Substitutions in a minibinder against an actinomycete plasmid activator

The target is the plasmid replication, integration and excision activator from Actinomycetes: MAIKGAIPVRFEDVFPHGAYAVNVTPVLDFERSKGGAQVQARDRVTNDPVWAVEVYDADSEVRHQDRSVKVKIAAAQQPVLPDAMPGLPFRPIEFERMTVRPYVTDKGRLAYSYSARGVKTPGGKPAPAAASAKGQG

The starting design is a 67-residue minibinder: GISKKEAKFWFELFAEIAKNNKEYKKEDVEKYEKLIKRYSEEEIVEKLSKGKNREEAFKLLAKLLNQ

Predicted complex (target, then binder):
Amino acid sequence: MAIKGAIPVRFEDVFPHGAYAVNVTPVLDFERSKGGAQVQARDRVTNDPVWAVEVYDADSEVRHQDRSVKVKIAAAQQPVLPDAMPGLPFRPIEFERMTVRPYVTDKGRLAYSYSARGVKTPGGKPAPAAASAKGQG
Amino acid sequence: GISKKEAKFWFELFAEIAKNNKEYKKEDVEKYEKLIKRYSEEEIVEKLSKGKNREEAFKLLAKLLNQ
Repeated sequence: MAIKGAIPVRFEDVFPHGAYAVNVTPVLDFERSKGGAQVQARDRVTNDPVWAVEVYDADSEVRHQDRSVKVKIAAAQQPVLPDAMPGLPFRPIEFERMTVRPYVTDKGRLAYSYSARGVKTPGGKPAPAAASAKGQG
Repeated sequence: GISKKEAKFWFELFAEIAKNNKEYKKEDVEKYEKLIKRYSEEEIVEKLSKGKNREEAFKLLAKLLNQ
């Protein structure tokens, strides 16, 4: 089938050097959040609230402005980040069933929107609670 | 060891996480502040670059932060 909308991608192709989690924030619905209300966006299919997991790309060759990447996850509860490494605040993370949606910014530049169905600890168990994508086998 | 460019990258990443991440504890900020009071950035990068790979560089950084 020809590619339409969100394109499935492998985690290792997006983050060949790994990723480290920084923060999880709700994605706001800009139209419904006008006038000062903070209304969280919802997934059009599942109606789950949408979260942004902010990570740093562990590729030392990326430009400083490109180090931070947001990965959107629709989940009933805020995704739980993997544990920090011993003695360090670094939280190694992987994403399950990633997709990318290319788009053109207001300034005419190509950009990429990343999404996933869940998070997990690299080489380990999926993160607990609602962070796992629904229907993951 | 790892290059000084890569060692600097990991130190900068720690610094960004410690200063700007709401998910991390006040104690990480304190560890960062103690580290940069004790050593210059050049000294820290030199120490980390003695690690032969990322994992060893992380162990070296953890030792520095928890002295």

The site on the target comprises a strand surface bearing Tyr20, Val22 and Tyr56, a loop from Ala58 to Glu61 with Arg67 nearby, and a largely nonpolar loop from Met85 to Phe90. The binder starts with helix 1 lying across all three regions and helix 4 mainly against the nonpolar loop. All structures and binding outcomes here are computational estimates, and none has been measured. Each step modifies the template, meaning the best design so far.

Step 1 is F9L+L61R. Binder Phe9, in helix 1, rests on target Ala58, Ser60 and Arg67, and binder Leu61, in helix 4, on target Leu88 and Phe90. The variant is a far poorer predicted binder and is dropped. It cannot be placed reliably on the target, so its contacts are unknown. Losing an aromatic ring or putting a charge against nonpolar residues could each be responsible.

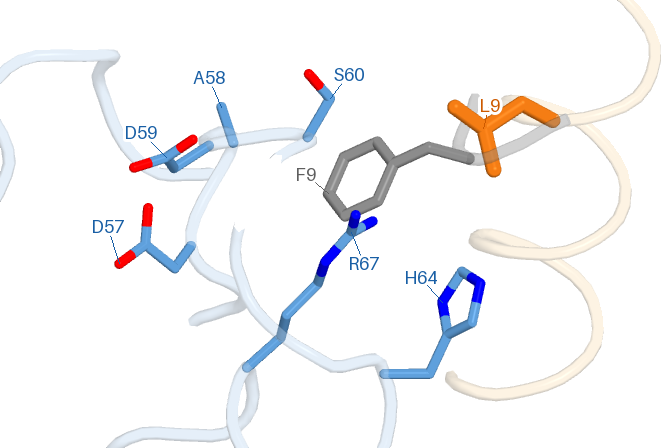
F9L near target Ala58, Ser60 and Arg67, with the old side chain in gray, the new one in orange and target residues in blue. Dashes in these pictures mark polar contacts in a single prediction; the text follows the consensus of the predictions, so the two can differ.

Step 2 is D28Y, in helix 2, where the aspartate only grazes target Pro89. This gives a better predicted binder, which becomes the template. Tyr28 lies against target Gly87, Leu88 and Pro89 and hydrogen bonds to the Leu88 backbone. Binder Tyr24 gains a hydrogen bond to target Arg91, while binder Asn66 loses one to target Gly87. A broad ring probably suits this nonpolar loop better than a short, charged side chain.

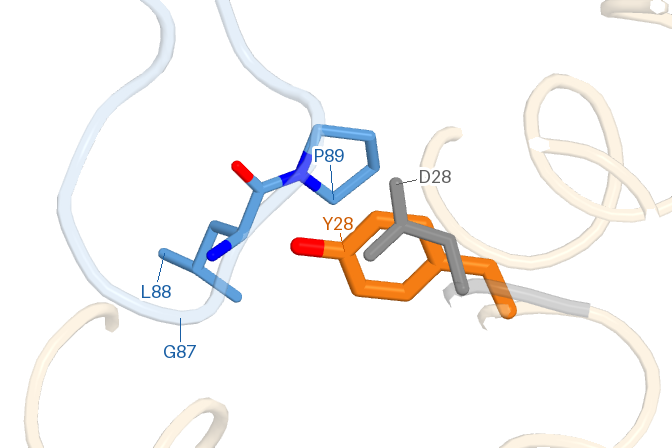
D28Y beside target Gly87, Leu88 and Pro89.

Step 3 is W10F+F14G+I17L, all in helix 1. The tryptophan contacts target Tyr20, Ala58 and Phe90, the phenylalanine target Pro89 and Phe90, and the isoleucine target Val22, Tyr56, Pro89 and Phe90. The result is a better predicted binder, and all three substitutions carry forward. Binder Phe10 and Gly14 hardly reach the target, but Leu17 meets target Tyr20, Tyr56 and Phe90. Binder Leu13 adds target Tyr20 and Arg67, and binder Ala18 reaches target Pro89, although binder Glu12 loses its salt bridge to Arg67. Less bulk may let the helix settle more snugly, but no single substitution can be credited.

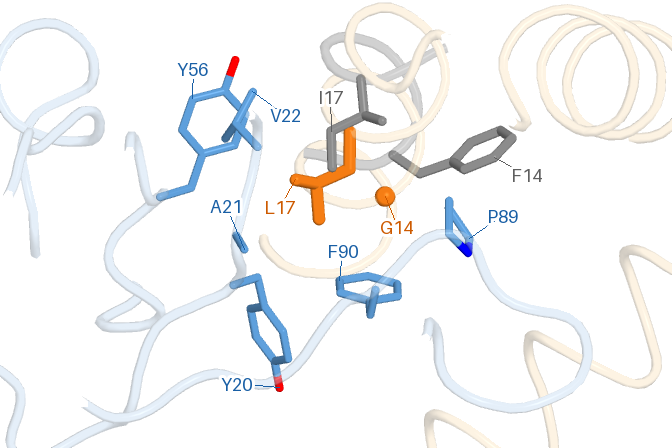
I17L and F14G with target Tyr20, Tyr56, Pro89 and Phe90.

Step 4 is L17A+N21S. Binder Leu17 sits on target Tyr20, Tyr56 and Phe90, while Asn21, in the binder loop after helix 1, just brushes target Arg91. A poorer predicted binder results, so the template stays. Ala17 keeps only target Tyr56, and Ser21 lightly touches target Val22 and Asn23. The shrunken contact with the aromatic cluster probably outweighs a new backbone hydrogen bond between binder Asn20 and target Asn23.

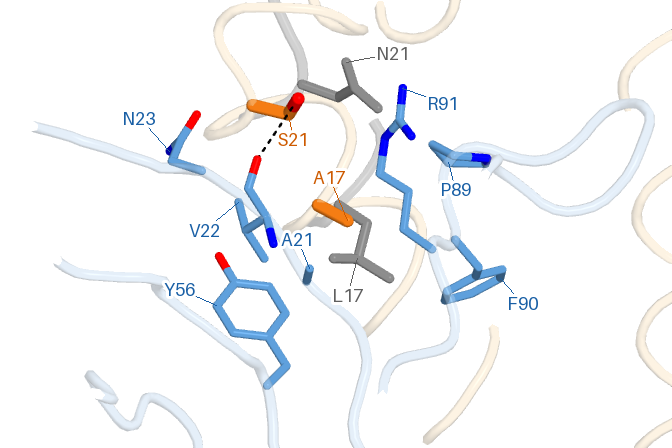
L17A and N21S with target Val22, Asn23, Tyr56, Phe90 and Arg91.

Step 5 is F9Y+G14F+Y28M. In the template, Phe9 covers target Ala58, Asp59 and Ser60, Gly14 scarcely meets target Pro89 and Phe90, and Tyr28 lies along target Gly87 to Pro89. The combination is a poorer predicted binder and is set aside. Tyr9 hydrogen bonds to the backbone of target Asp57, and Phe14 contacts target Pro89 and Phe90. Met28 keeps only target Leu88, without hydrogen bonds, and binder Leu13 and Leu17 both leave target Tyr20. Bulk at position 14 may lift the helix, and the loss of the ring at 28 may add to the cost.

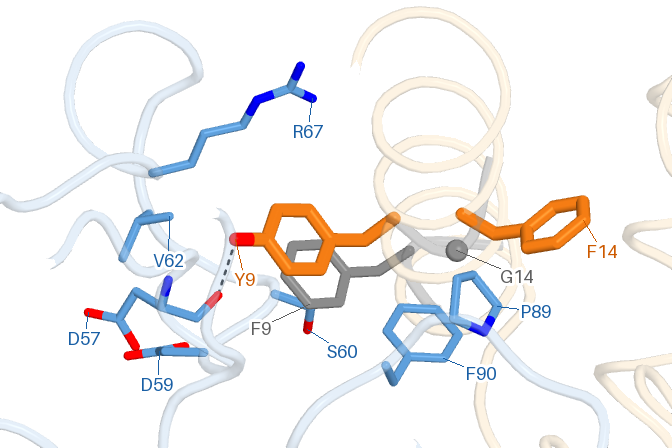
F9Y and G14F with target Asp57, Ser60, Arg67, Pro89 and Phe90.

Step 6 is E23D, which shortens a binder loop glutamate that forms a salt bridge with target Arg91. Predicted binding is about the same, and the template is kept. Asp23 barely reaches the arginine, which suggests that this salt bridge contributes little.

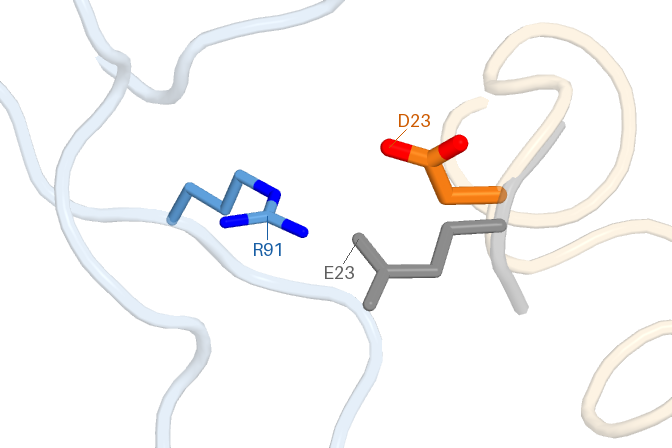
E23D next to target Arg91.

Step 7 is F9Y+L17M+A62M. The phenylalanine lies on target Ala58 to Ser60, the leucine on target Tyr20, Tyr56 and Phe90, and the helix 4 alanine on target Leu88. This is a poorer predicted binder and is not kept. Tyr9 again bonds to the backbone of target Asp57, Met17 adds target Val22 and Pro89, and Met62 adds target Gly87. These added contacts do not explain the decline.

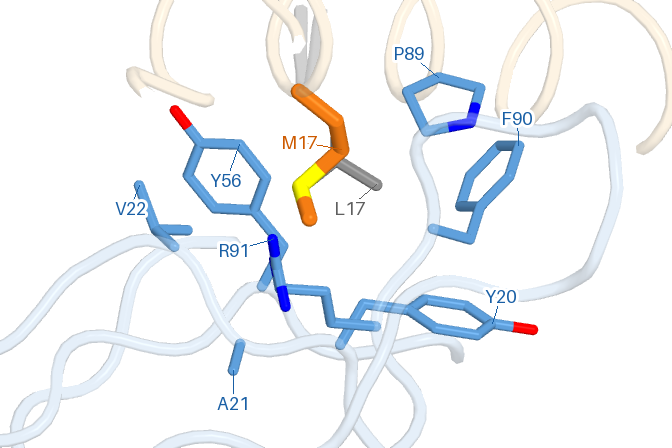
L17M among target Tyr20, Val22, Tyr56, Pro89 and Phe90.

Step 8 is A15I+N21S. Binder Ala15, in helix 1, has no persistent contact with the target, and Asn21 only skims target Arg91. The pair makes a better predicted binder and enters the template. Ile15 also stays off the target, and Ser21 lightly touches target Val22 and Asn23. Its binder neighbors Asn20 and Lys22 gain backbone hydrogen bonds to target Asn23, and binder Glu16 settles against target Arg67. Serine may help the loop align with the target strand, since the Asn20 bond also appears in step 4, though an indirect effect of Ile15 cannot be excluded.

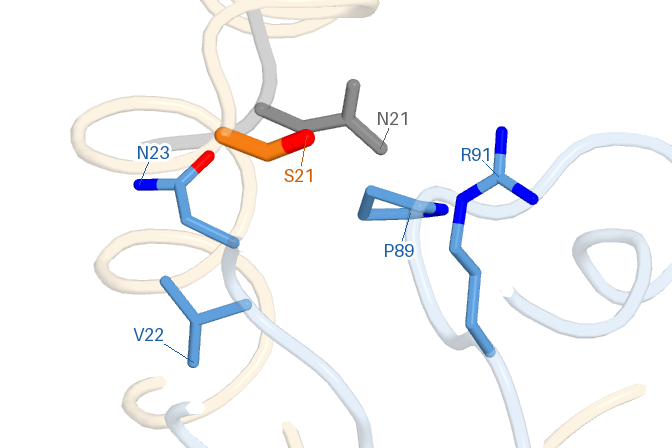
N21S near target Val22, Asn23, Pro89 and Arg91.

Step 9 is N20D, at the end of helix 1. The asparagine has a backbone hydrogen bond to target Asn23 and another hydrogen bond to target Tyr56. The variant is an equivalent predicted binder, so Asn20 stays. Asp20 preserves both bonds and leans on Tyr56, plausibly because either side chain can accept a hydrogen bond from a tyrosine hydroxyl.

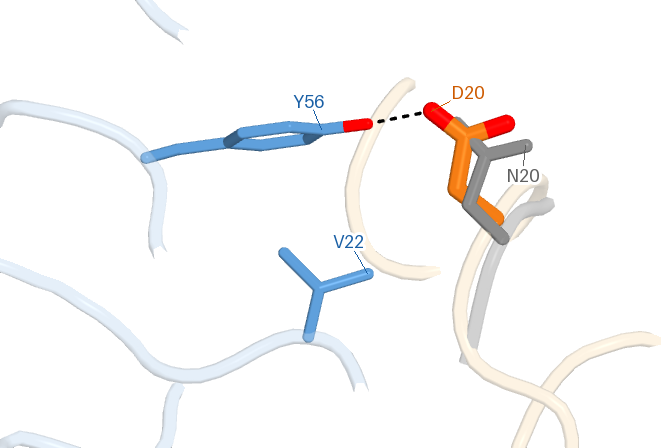
N20D with target Val22 and Tyr56.

Step 10 is L13N+L17Y+A62I. Binder Leu13 and Leu17 share target Tyr20, Tyr56 and Phe90, with the first also on target Arg67 and the second on target Pro89. Binder Ala62 touches target Leu88. A far poorer predicted binder comes out and is discarded. Asn13 retains only target Arg67, to which it hydrogen bonds. Tyr17 bonds to the backbones of target Ala21 and Arg91, Ile62 adds target Gly87, and binder Asn20 loses its bond to target Asn23. Removing a leucine from the aromatic cluster is a likely cost, and the larger Tyr17 may also shift the helix.

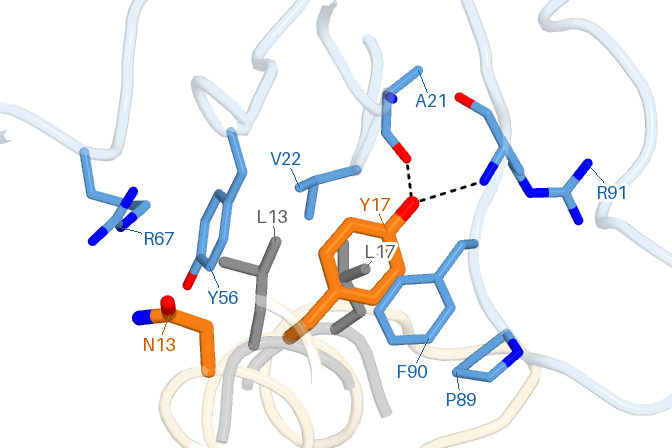
L17Y and L13N with target Ala21, Tyr56, Arg67, Phe90 and Arg91.

Step 11 is F9N+F58Y. Binder Phe9 covers target Ala58 to Ser60, and binder Phe58, in helix 4, nestles among target Tyr20, Met85, Leu88 and Phe90. The design is a poorer predicted binder, leaving the template unchanged. Asn9 hydrogen bonds to target Arg67 and the backbone of target Ala58. Tyr58 bonds to target Tyr20 but loses target Phe90. The new polar bonds seem not to repay the lost nonpolar packing.

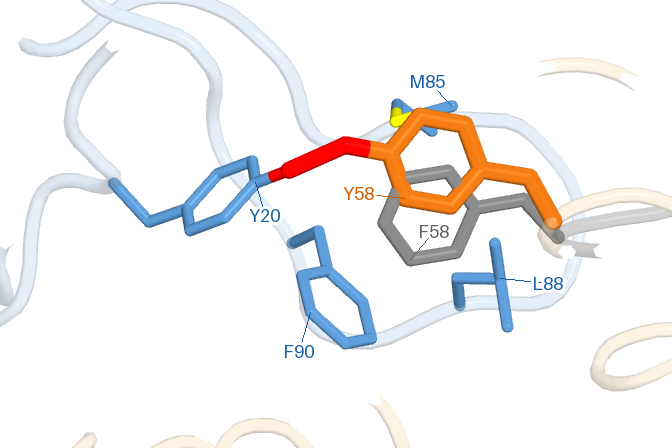
F58Y among target Tyr20, Met85, Leu88 and Phe90.

Step 12 is F9G+E16N. The phenylalanine rests on target Ala58 to Ser60, and the glutamate forms a salt bridge with target Arg67. This variant is a much poorer predicted binder and is dropped. Gly9 makes no lasting contact, Asn16 touches target Tyr56 instead of the arginine, and binder Leu13 loses target Arg67 and Phe90. Without the ring and the charge pair, this stretch of helix 1 probably sits more loosely.

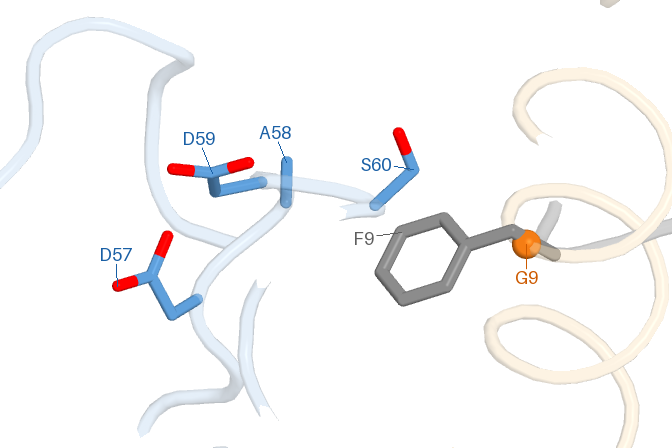
F9G beside target Asp57, Ala58, Asp59 and Ser60.

Step 13 is Y24T+Y28V+Y32F. Binder Tyr24, in the loop, contacts target Ala84 and hydrogen bonds to target Arg91. In helix 2, Tyr28 lines target Gly87 to Pro89 and Tyr32 touches target Pro89. The result is neither a better nor a poorer predicted binder, and the tyrosines stay. Thr24 only grazes target Pro89, Val28 holds target Leu88 and Pro89, and Phe32 keeps the proline contact. New hydrogen bonds from binder Ser21 to target Val22 and from binder Glu23 to target Arg91, both involving backbone, may offset the losses.

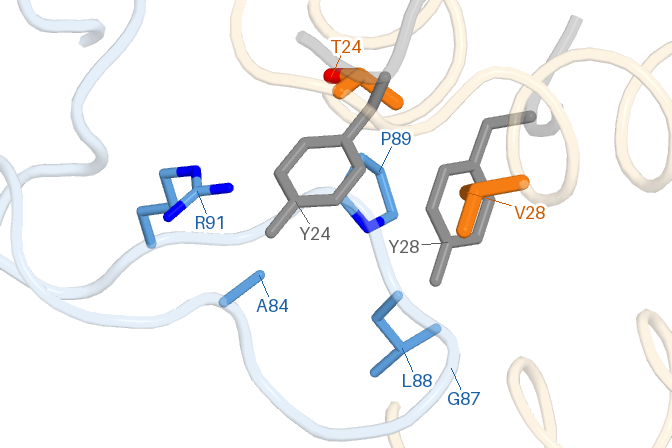
Y28V and Y24T with target Ala84, Leu88, Pro89 and Arg91.

Step 14 is F10W+G14T+Y28Q. Binder Phe10 makes only slight contact with target Tyr20, Ala58 and Phe90, as does Gly14 with target Pro89 and Phe90, while Tyr28 lies along target Gly87 to Pro89. The set yields a far poorer predicted binder and is rejected. Trp10 now presses on target Tyr20 and Ala58, and Thr14 on target Pro89 and Phe90, but Gln28 has no stable contact. Losing hold of the nonpolar loop probably hurts, and so may the renewed bulk at positions 10 and 14.

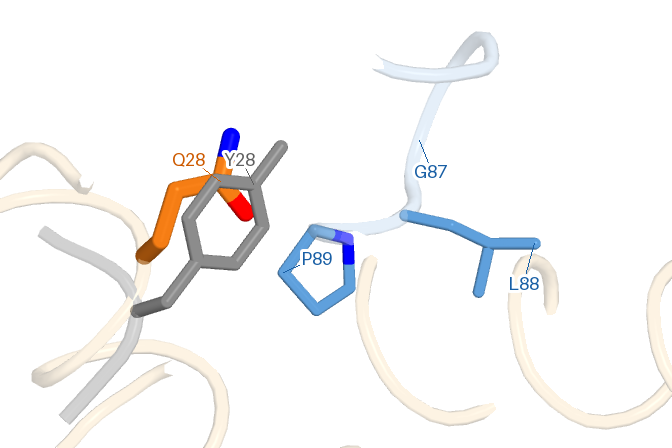
Y28Q beside target Gly87, Leu88 and Pro89.

Step 15 is F9Q alone, replacing the ring that spans target Ala58, Asp59 and Ser60. It is a far poorer predicted binder, so Phe9 remains. Gln9 touches only target Ser60, binder Leu13 and Glu16 lose their packing against target Arg67, and binder Lys22 loses its bond to target Asn23. Here the effect belongs to position 9 alone. The flat, rigid ring likely braces helix 1 against the target loop in a way that a flexible polar chain cannot.

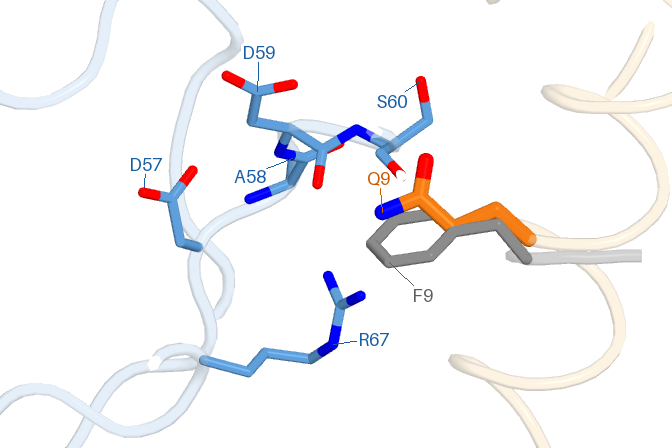
F9Q near target Ala58, Asp59, Ser60 and Arg67.

Step 16 is F9V+F58W+A62L. On the binder, Phe9 contacts target Ala58 to Ser60, Phe58 contacts target Tyr20, Met85, Leu88 and Phe90, and Ala62 contacts target Leu88. The outcome is a poorer predicted binder, which is not carried forward. Val9 reaches only target Ser60, Trp58 loses target Phe90, and Leu62 adds target Gly87. Given step 15, the missing ring at position 9 is a likely contributor.

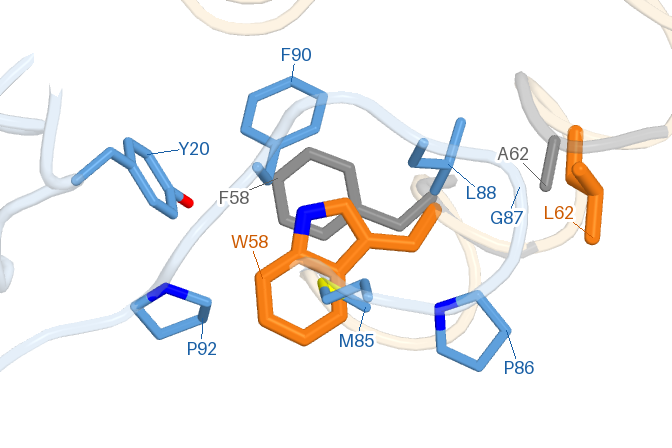
F58W and A62L with target Tyr20, Met85, Gly87, Leu88 and Phe90.

Step 17 is K5N+L61Y. Binder Lys5, early in helix 1, forms a salt bridge with target Glu61, and binder Leu61 touches target Leu88. The variant is a comparable predicted binder, and the template stands. Asn5 scarcely meets target Ser60 and Glu61, while Tyr61 reaches both target Leu88 and Phe90. Either both changes matter little, or the extra packing balances the lost salt bridge.

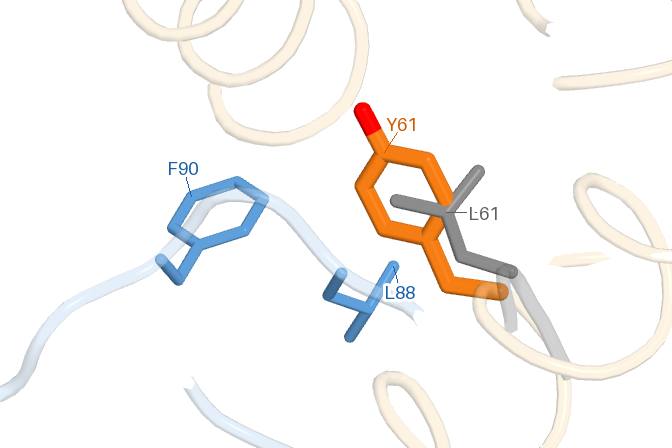
L61Y against target Leu88 and Phe90.

The best design is the template from step 8, carrying W10F+F14G+A15I+I17L+N21S+D28Y. It is a far better predicted binder than the start, and its interface is modelled with confidence.

Its sequence is: GISKKEAKFFFELGIELAKNSKEYKKEYVEKYEKLIKRYSEEEIVEKLSKGKNREEAFKLLAKLLNQ

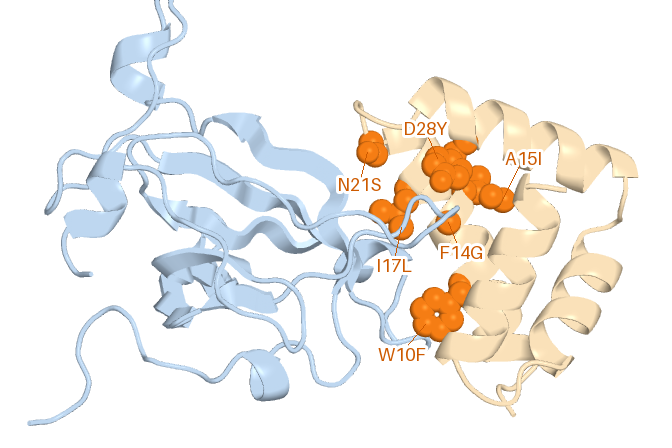
The whole final complex, with the target in pale blue, the binder in pale orange and the side chains that differ from the start as orange spheres.

For this target, the predictions favor a nonpolar face on binder helix 1. Phe9 on target Ala58 to Ser60 has the clearest support: every variant that replaces it is a poorer predicted binder, even with tyrosine, although only glutamine is tested alone. Leucines at binder positions 13 and 17 suit the cluster of target Tyr20, Tyr56 and Phe90, together with less bulk beside them, phenylalanine at 10 and glycine at 14. These preferences come from combined substitutions.

Along target Gly87 to Pro89, the predictions favor a side chain at binder position 28 that packs against the loop. Tyrosine improves on aspartate, and valine is tolerated in one combination. Binder Phe58 meets the same loop from helix 4 and keeps a contact with target Phe90 that tyrosine and tryptophan lose. Binder Ser21 with Ile15 is favored as well, accompanied by backbone hydrogen bonds to target Asn23. Binder positions 5 and 23 can give up their salt bridges with little predicted change, and position 20 accepts aspartate.

The changes to avoid are small or polar residues at binder position 9 and, less certainly, polar residues at 13, alanine at 17, glutamine at 28 and restored bulk at 10 and 14. Added side-chain hydrogen bonds do not rescue predicted binding in the variants that give up this central nonpolar packing.